The starting design is a nanobody of 119 residues, set against a WYL domain-containing protein from a Pseudomonadota bacterium.

Target: MVTGQLLQAIAERRIISFRYGGYTRIGEPHVLGEYRGTVQLLFYQTAGQSASGRLPEWRRFNVDGISALELTDQHFPAGRSSPGSQHSKWDKQYAYVP

Starting nanobody: EVQLVESGGGVVQPGGSLRLSCAASGSISSINIMAWYRQAPGKQRELVALINDFDLTNSADSVKGRFTISRVNAKDTVYLQMNSLRPEDTALYYCYMQEIVGGERIEYWGQGTLVTVSS

Backbone model:
């Protein structure tokens, strides 16, 4: 299940790859949580594509739109600061990187 | 000083069952993740199953439908129920707990309990 794989990726700080919105997204999963009734991933995208083309970039994804999720053997070292309240704006945090 | 103590390992025939238990010897104030990992001879350590404090879980594909991770609320105790055991499940099984305190990740590992599946 995508949610369970995201829990593992966050706990192990694994780089992941997935499809969302017609693009391949590669990067760091930082928070899996619930906000306003939607399960979402806070993600630091470091590679792949996006509509804007901006990389690296913080993005939130609805977990329901994530497909082809793969956990890579690469790891990231620690949490990162994000702009504004991205890390704190959650009703529940199911997992996070400190 | 906190130590994780595993129990329940042993020798079992293929198709058998075992239940692993792991408890902290001290108090861990804010457990985030509890998990079981395993390492077979000549292989890398791999996740078997994990559970968070919302009872959300993940398991390795090789054990899905056969192994169940669980925990008891307000306890520093995690269980792994292993059913339909196969020879490839033979490994040293490690308990793992992760705590987050003051923005720092603190990891605890058990010494391991041996599970041998042989006829």
């Amino acid at each position: 299940m995508v949610t369970g794989q995201l829990l593992q990726a966050i706990a192990e700080r694994r780089i992941i790859s997935f499809r969302y919105g017609g693009y391949t997204r590669i990067g760091e999963p930082h928070v899996l949580g619930e906000y306003r009734g939607t399960v979402q991933l806070l993600f630091y995208q470091t590679a792949g594509q996006s509509a804007s083309g901006r990389l690296p970039e913080w993005r939130r994804f609805n977990v329901d739109g994530i497909s082809a999720l793969e956990l890579t053997d690469q790891h990231f070292p620690a949490g990162r600061s994000s702009p504004g309240s991205q890390h704190s704006k959650w009703d529940k945090q199911y997992a996070y990187v400190p | 000083e906190v130590q994780l103590v595993e129990s329940g390992g042993g020798v079992v025939q293929p198709g058998g069952s075992l239940r692993l238990s792991c408890a902290a010897s001290g108090s861990i104030s804010s457990i985030n993740i509890m998990a079981w990992y395993r390492q077979a001879p000549g292989k890398q350590r791999e996740l078997v199953a994990l559970i968070n404090d919302f009872d959300l879980t993940n398991s390795a594909d090789s054990v899905k439908g056969r192994f169940t991770i669980s925990r008891v609320n307000a306890k520093d105790t995690v269980y792994l129920q292993m059913n339909s055991l196969r020879p490839e499940d033979t490994a040293l099984y490690y308990c793992y707990m992760q705590e987050i305190v003051g923005g720092e990740r603190i990891e605890y590992w058990g010494q391991g309990t041996l599970v041998t599946v042989s006829s």

Numbering runs sequentially along each chain, not by an antibody scheme. The nanobody lies across the target's N-terminal helix and C-terminal strand. Its framework residues Y37 and L47 meet the helix at E12 and Q8, while I33 in CDR1 rests against target A11. CDR2 spans the helix and the strand around target Y94, and CDR3 reaches target A11, R13, Y96 and P98. All structures and binding effects here come from prediction, and none has been measured.

## Variant 1: N52W

In CDR2, N52 hydrogen-bonds to the backbone of target Y94. In simulations of the complex, the N52W variant is predicted to bind far less favorably than the starting design, our first baseline. It finds no reliable placement on the target, probably because the indole is too bulky for this spot.

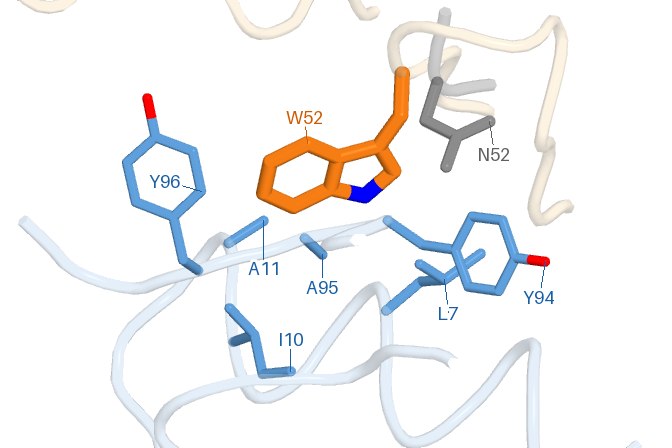
N52W near target L7, Y94 and A95, with the old side chain gray, the new one orange and target residues blue. The close-ups each come from a single predicted structure, whose polar contacts are dashed; the discussion ignores those that don't recur across predictions.

## Variant 2: F54A

F54, also in CDR2, lies against target K92 and Y94. Judged against the baseline, F54A confers diminished predicted binding. The complex can no longer be modeled with confidence, which suggests that a methyl group cannot replace the ring's broad contact.

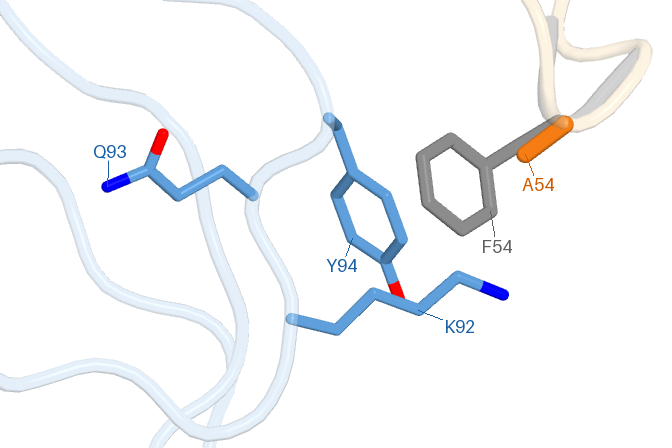
F54A beside target K92, Q93 and Y94.

## Variant 3: F54Y

F54Y adds a hydroxyl to that same ring against target K92 and Y94. In the model, it appears to enhance binding, and it becomes the baseline. The tyrosine touches the same neighbors, so the contacts do not explain the gain.

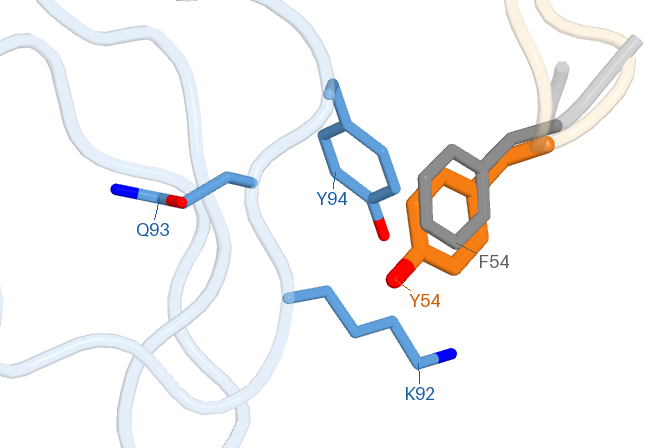
F54Y with target K92, Q93 and Y94.

## Variant 4: L56Q

CDR2's L56 leans on target Y94. The L56Q variant is predicted to bind less favorably than the baseline. Glutamine still reaches Y94, but a polar amide is probably a poorer partner for that ring than leucine.

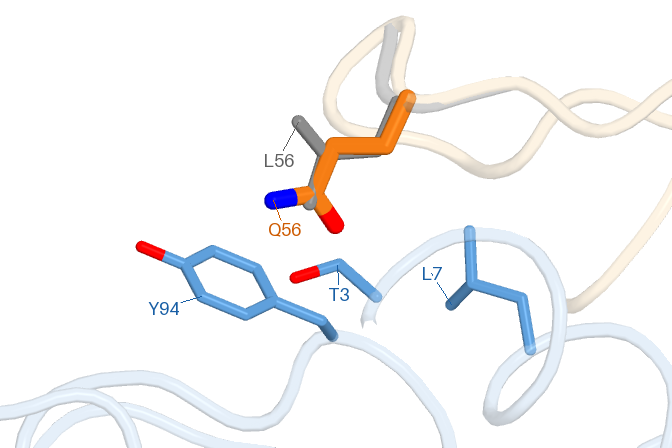
L56Q near target T3, L7 and Y94.

## Variant 5: Y54A, N58S and R105Y

Binder Y54 covers target K92 and Y94, and N58 in CDR2 touches target G4 and hydrogen-bonds to Q8. In CDR3, R105 bonds to the target's A11 backbone and lies against its R13. Together, Y54A, N58S and R105Y confer greatly diminished predicted binding, and no dependable arrangement emerges. Alanine at 54 was already unfavorable, but the blame cannot be apportioned.

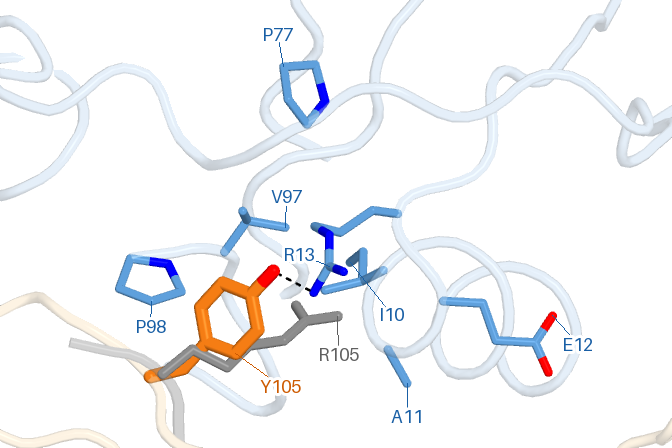
R105Y near target A11, E12, R13 and P98.

## Variant 6: R105L

R105's hydrogen bond to target A11 comes with a positive charge held close to target R13. What is modeled here is R105L alone, and it appears to enhance binding greatly, so it joins F54Y in the baseline.

Leucine gives up the hydrogen bond and settles against target R13 and P98. Binder E107 now forms a salt bridge with R13, binder N32 bonds to the backbone of target Y96, and binder Y37 gains packing against target E12. Most likely, removing the repulsion lets R13 pair with the glutamate, while leucine suits the proline and the arginine's aliphatic stem.

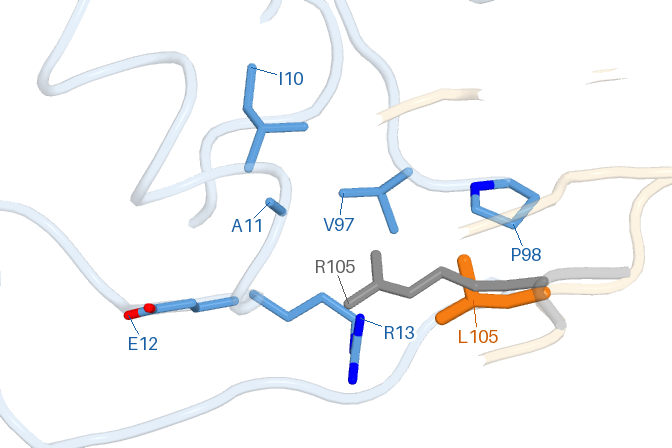
R105L among target A11, R13, V97 and P98.

## Variant 7: Y54F, Y96R and Q98N

Binder Y54 sits against target K92 and Y94. In CDR3, the binder's own Y96 grazes target A11, and Q98 hydrogen-bonds to that residue's backbone. The variant combining Y54F, Y96R and Q98N is computed to bind far less favorably than the baseline.

F54 keeps its neighbors, and R96 takes up a bond to the A11 backbone as N98 slips to marginal contact. The binder's N32 bond to target Y96 and its L105 contact with target R13 both disappear. This variant alone cannot tell us which mutation is responsible.

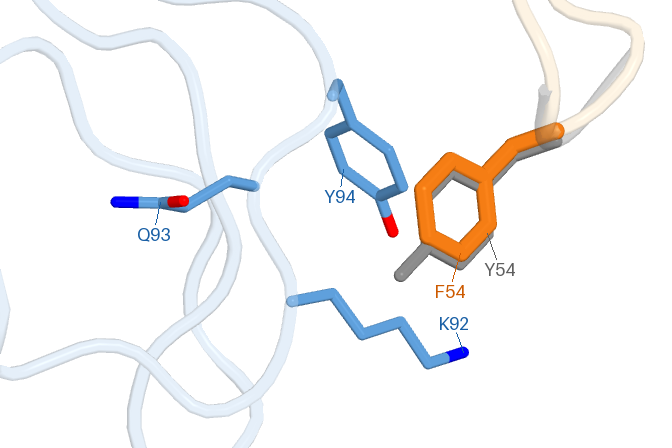
Y54F beside target K92, Q93 and Y94.

## Variant 8: Q98V

Binder Q98 reaches the backbone of target A11 with its amide. Against the baseline, Q98V confers sharply diminished predicted binding, and the nanobody has no well-defined position. Valine is shorter and cannot make that side-chain hydrogen bond, which may anchor CDR3.

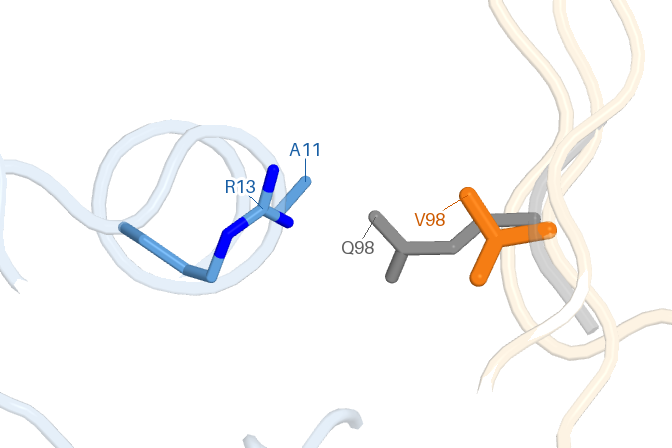
Q98V, laid onto the earlier design's pose, near target A11 and R13.

## Variant 9: Q98N

Q98N keeps the amide that bonds to target A11 but shortens its tether by one methylene. As modeled, it appears to impair binding severely. N98 holds no lasting contact, binder N32 loses target Y96, and binder L105 and E107 both lose target R13. Reach seems to matter as well as chemistry, and this mutation could by itself account for variant 7.

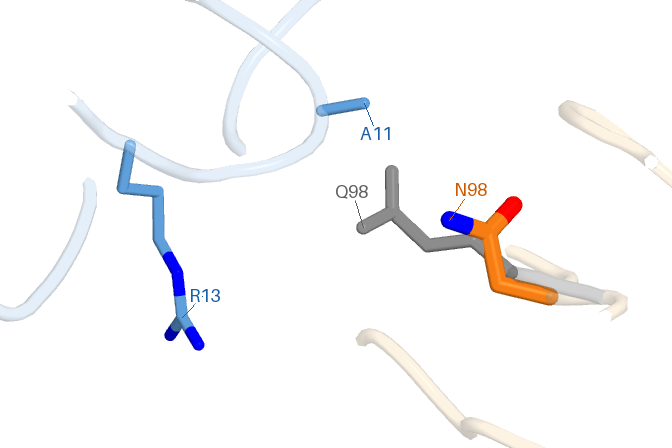
Q98N with target A11 and R13.

## Variant 10: Y96I

Binder Y96 only brushes target A11. The Y96I variant is predicted to bind far less favorably than the baseline. Isoleucine makes no persistent contact, and binder L105 comes away from target R13. So light a contact hardly explains the loss, and the tyrosine may instead support the shape of CDR3.

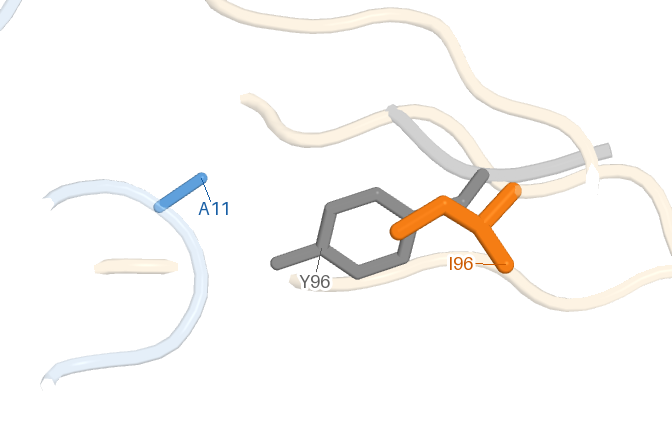
Binder mutation Y96I near target A11.

## Variant 11: L56Y

L56 offers a compact aliphatic surface to target Y94. Relative to the baseline, L56Y confers much weaker predicted binding. The tyrosine both touches Y94 and hydrogen-bonds to it, so the contacts alone do not explain the drop. Taken with L56Q, it suggests a preference for a modestly sized, nonpolar side chain.

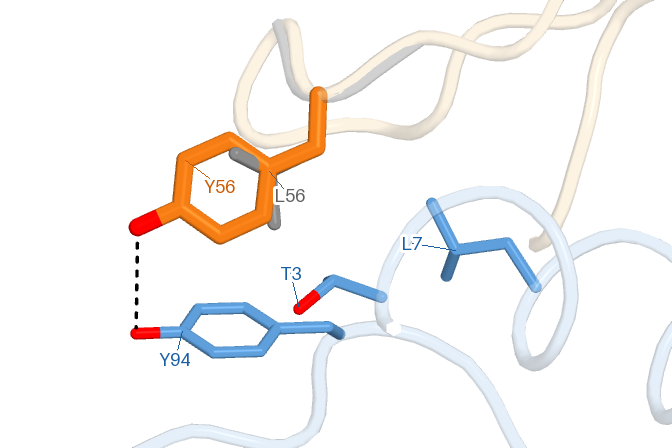
L56Y beside target T3, L7 and Y94.

## Variant 12: N58Y

In the baseline, binder N58 rests on target G4 and hydrogen-bonds to its backbone and to Q8. As modeled, N58Y appears to leave binding essentially unaffected, and the baseline stands. The ring lies over target G4 and Q5, and binder I33 picks up target A95. The new packing plausibly offsets the lost hydrogen bonds.

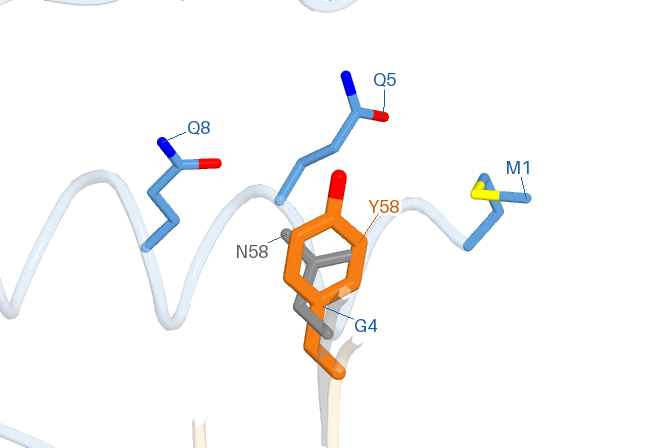
N58Y near target M1, G4, Q5 and Q8.

## Variant 13: N52A

N52A removes the amide that bonds to the backbone of target Y94. This variant is computed to bind about as favorably as the baseline and is not carried forward. Alanine touches target L7, while binder D53 moves against Y94 and makes a backbone-to-backbone hydrogen bond with it. Binder I33 gains target A95, and binder N58 loses its bond to target Q8. The loop seems able to compensate for a smaller residue at 52, though not for tryptophan.

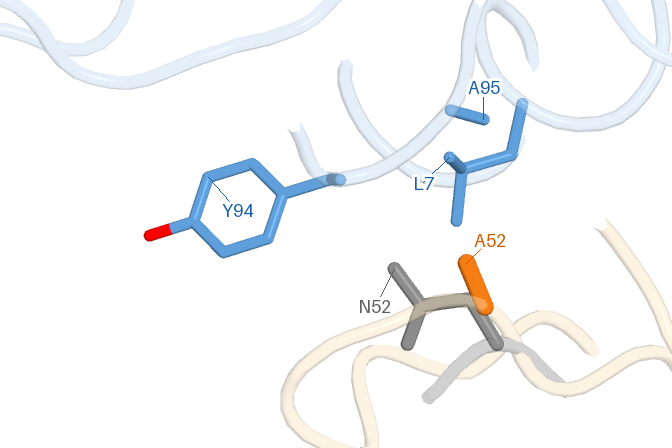
N52A among target L7, Y94 and A95.

## Variant 14: Y54F

Y54F takes the hydroxyl off the ring that meets target K92 and Y94. Judged against the baseline, it confers no clear change in predicted binding, and tyrosine stays. The contacts are the same. The advantage from variant 3 is not evident with L105 present, so the ring is probably what counts most.

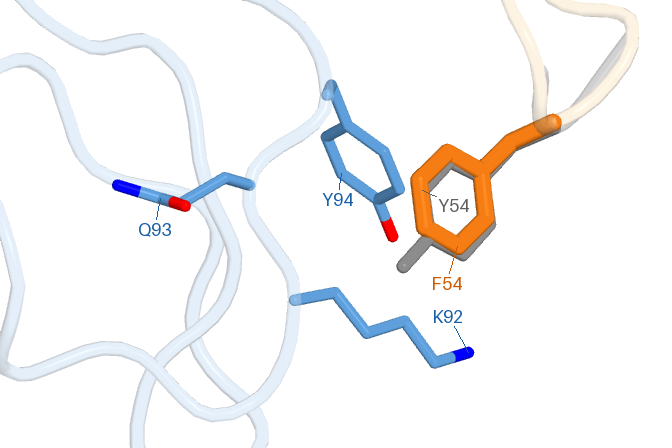
Y54F against target K92, Q93 and Y94.

## Variant 15: Y54R

Y54R replaces the ring against target K92 and Y94 with a flexible, charged chain. In the model, it appears to impair binding greatly. Arginine bonds to the backbone of target Q93 but abandons the packing, and binder N32 loses its bond to target Y96. A positive charge near K92 may add to the cost of losing the ring.

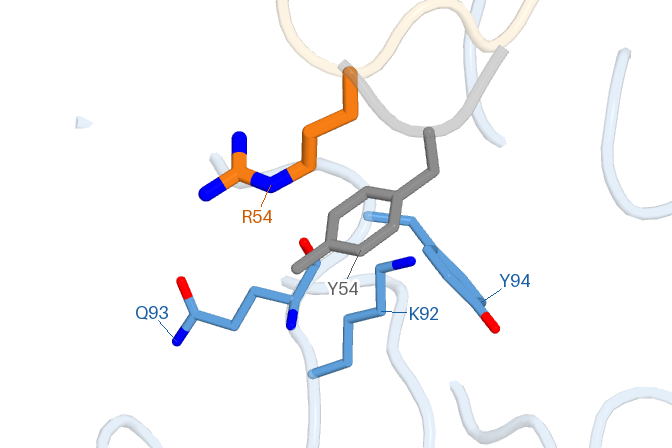
Y54R near target K92, Q93 and Y94.

## Variant 16: N58L

N58L removes the binder amide that bonds to target G4 and Q8. The variant is predicted to bind about as favorably as the baseline, which is retained. Leucine fits against both residues, and binder I33 gains target L7. Again, packing seems an adequate substitute for hydrogen bonding here.

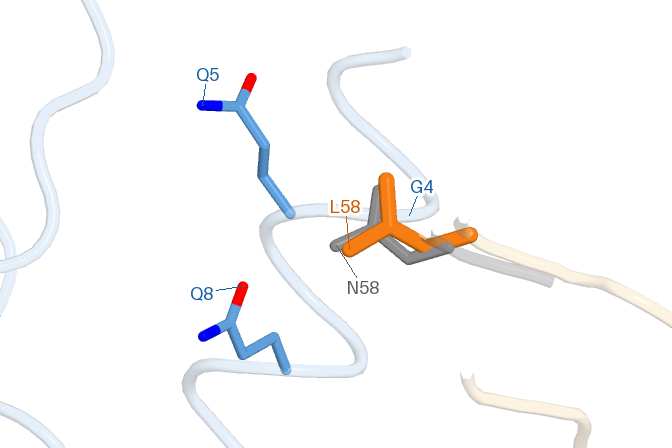
N58L beside target G4, Q5 and Q8.

## Variant 17: S30N, D53N and N58Y

Neither S30 in CDR1 nor D53 in CDR2 holds a consistent contact, while N58 bonds to target G4 and Q8. Against the baseline, S30N, D53N and N58Y together confer improved predicted binding, and all are kept.

N30 hydrogen-bonds to target Y96, while N53 stays uninvolved. Y58 covers target G4 and Q5, and binder I33 gains target A95. Since N58Y alone was neutral, the N30 bond is a plausible contributor, but neither S30N nor D53N is tested separately.

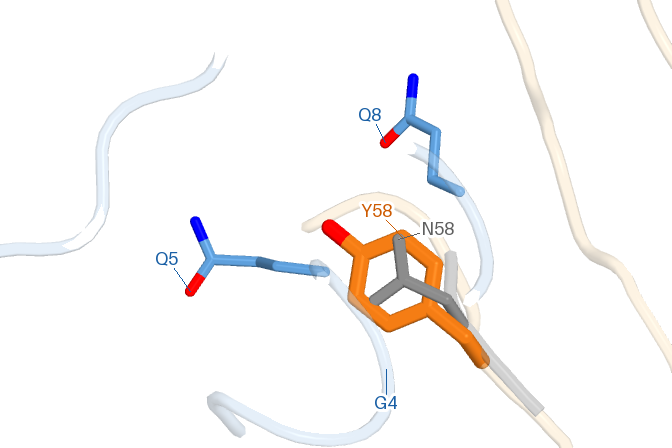
N58Y with target G4, Q5 and Q8.

## What the target asks of a binder

The best design carries S30N, D53N, F54Y, N58Y and R105L. It is predicted to bind far more favorably than the start, with a confidently modeled interface.

Final nanobody: EVQLVESGGGVVQPGGSLRLSCAASGSISNINIMAWYRQAPGKQRELVALINNYDLTYSADSVKGRFTISRVNAKDTVYLQMNSLRPEDTALYYCYMQEIVGGELIEYWGQGTLVTVSS

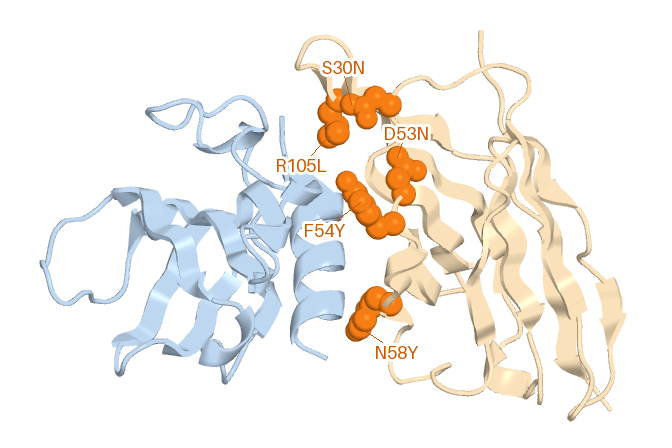
The final complex, with the target pale blue, the binder pale orange and side chains that differ from the start as orange spheres.

Around target A11 and R13, the predictions favor glutamine at binder position 98, long enough to reach the A11 backbone, with tyrosine retained at binder position 96. They favor nonpolar leucine at 105, leaving the binder's E107 to pair with R13. Along the target strand, they favor an aromatic ring at binder 54 against K92 and Y94, leucine at 56 and a small residue at 52. The binder's N30 and N32 add hydrogen bonds to target Y96.

Over the start of the target helix, binder position 58 accepts asparagine, leucine or tyrosine. Binder I33, Y37, L47, L50 and I100 also carry the interface, though they are never varied. The predictions argue against positive charge beside target R13 or K92, a shortened side chain at binder 98, great bulk at 52, and trading the packing at 54 or 56 for polar groups, even when a new hydrogen bond forms.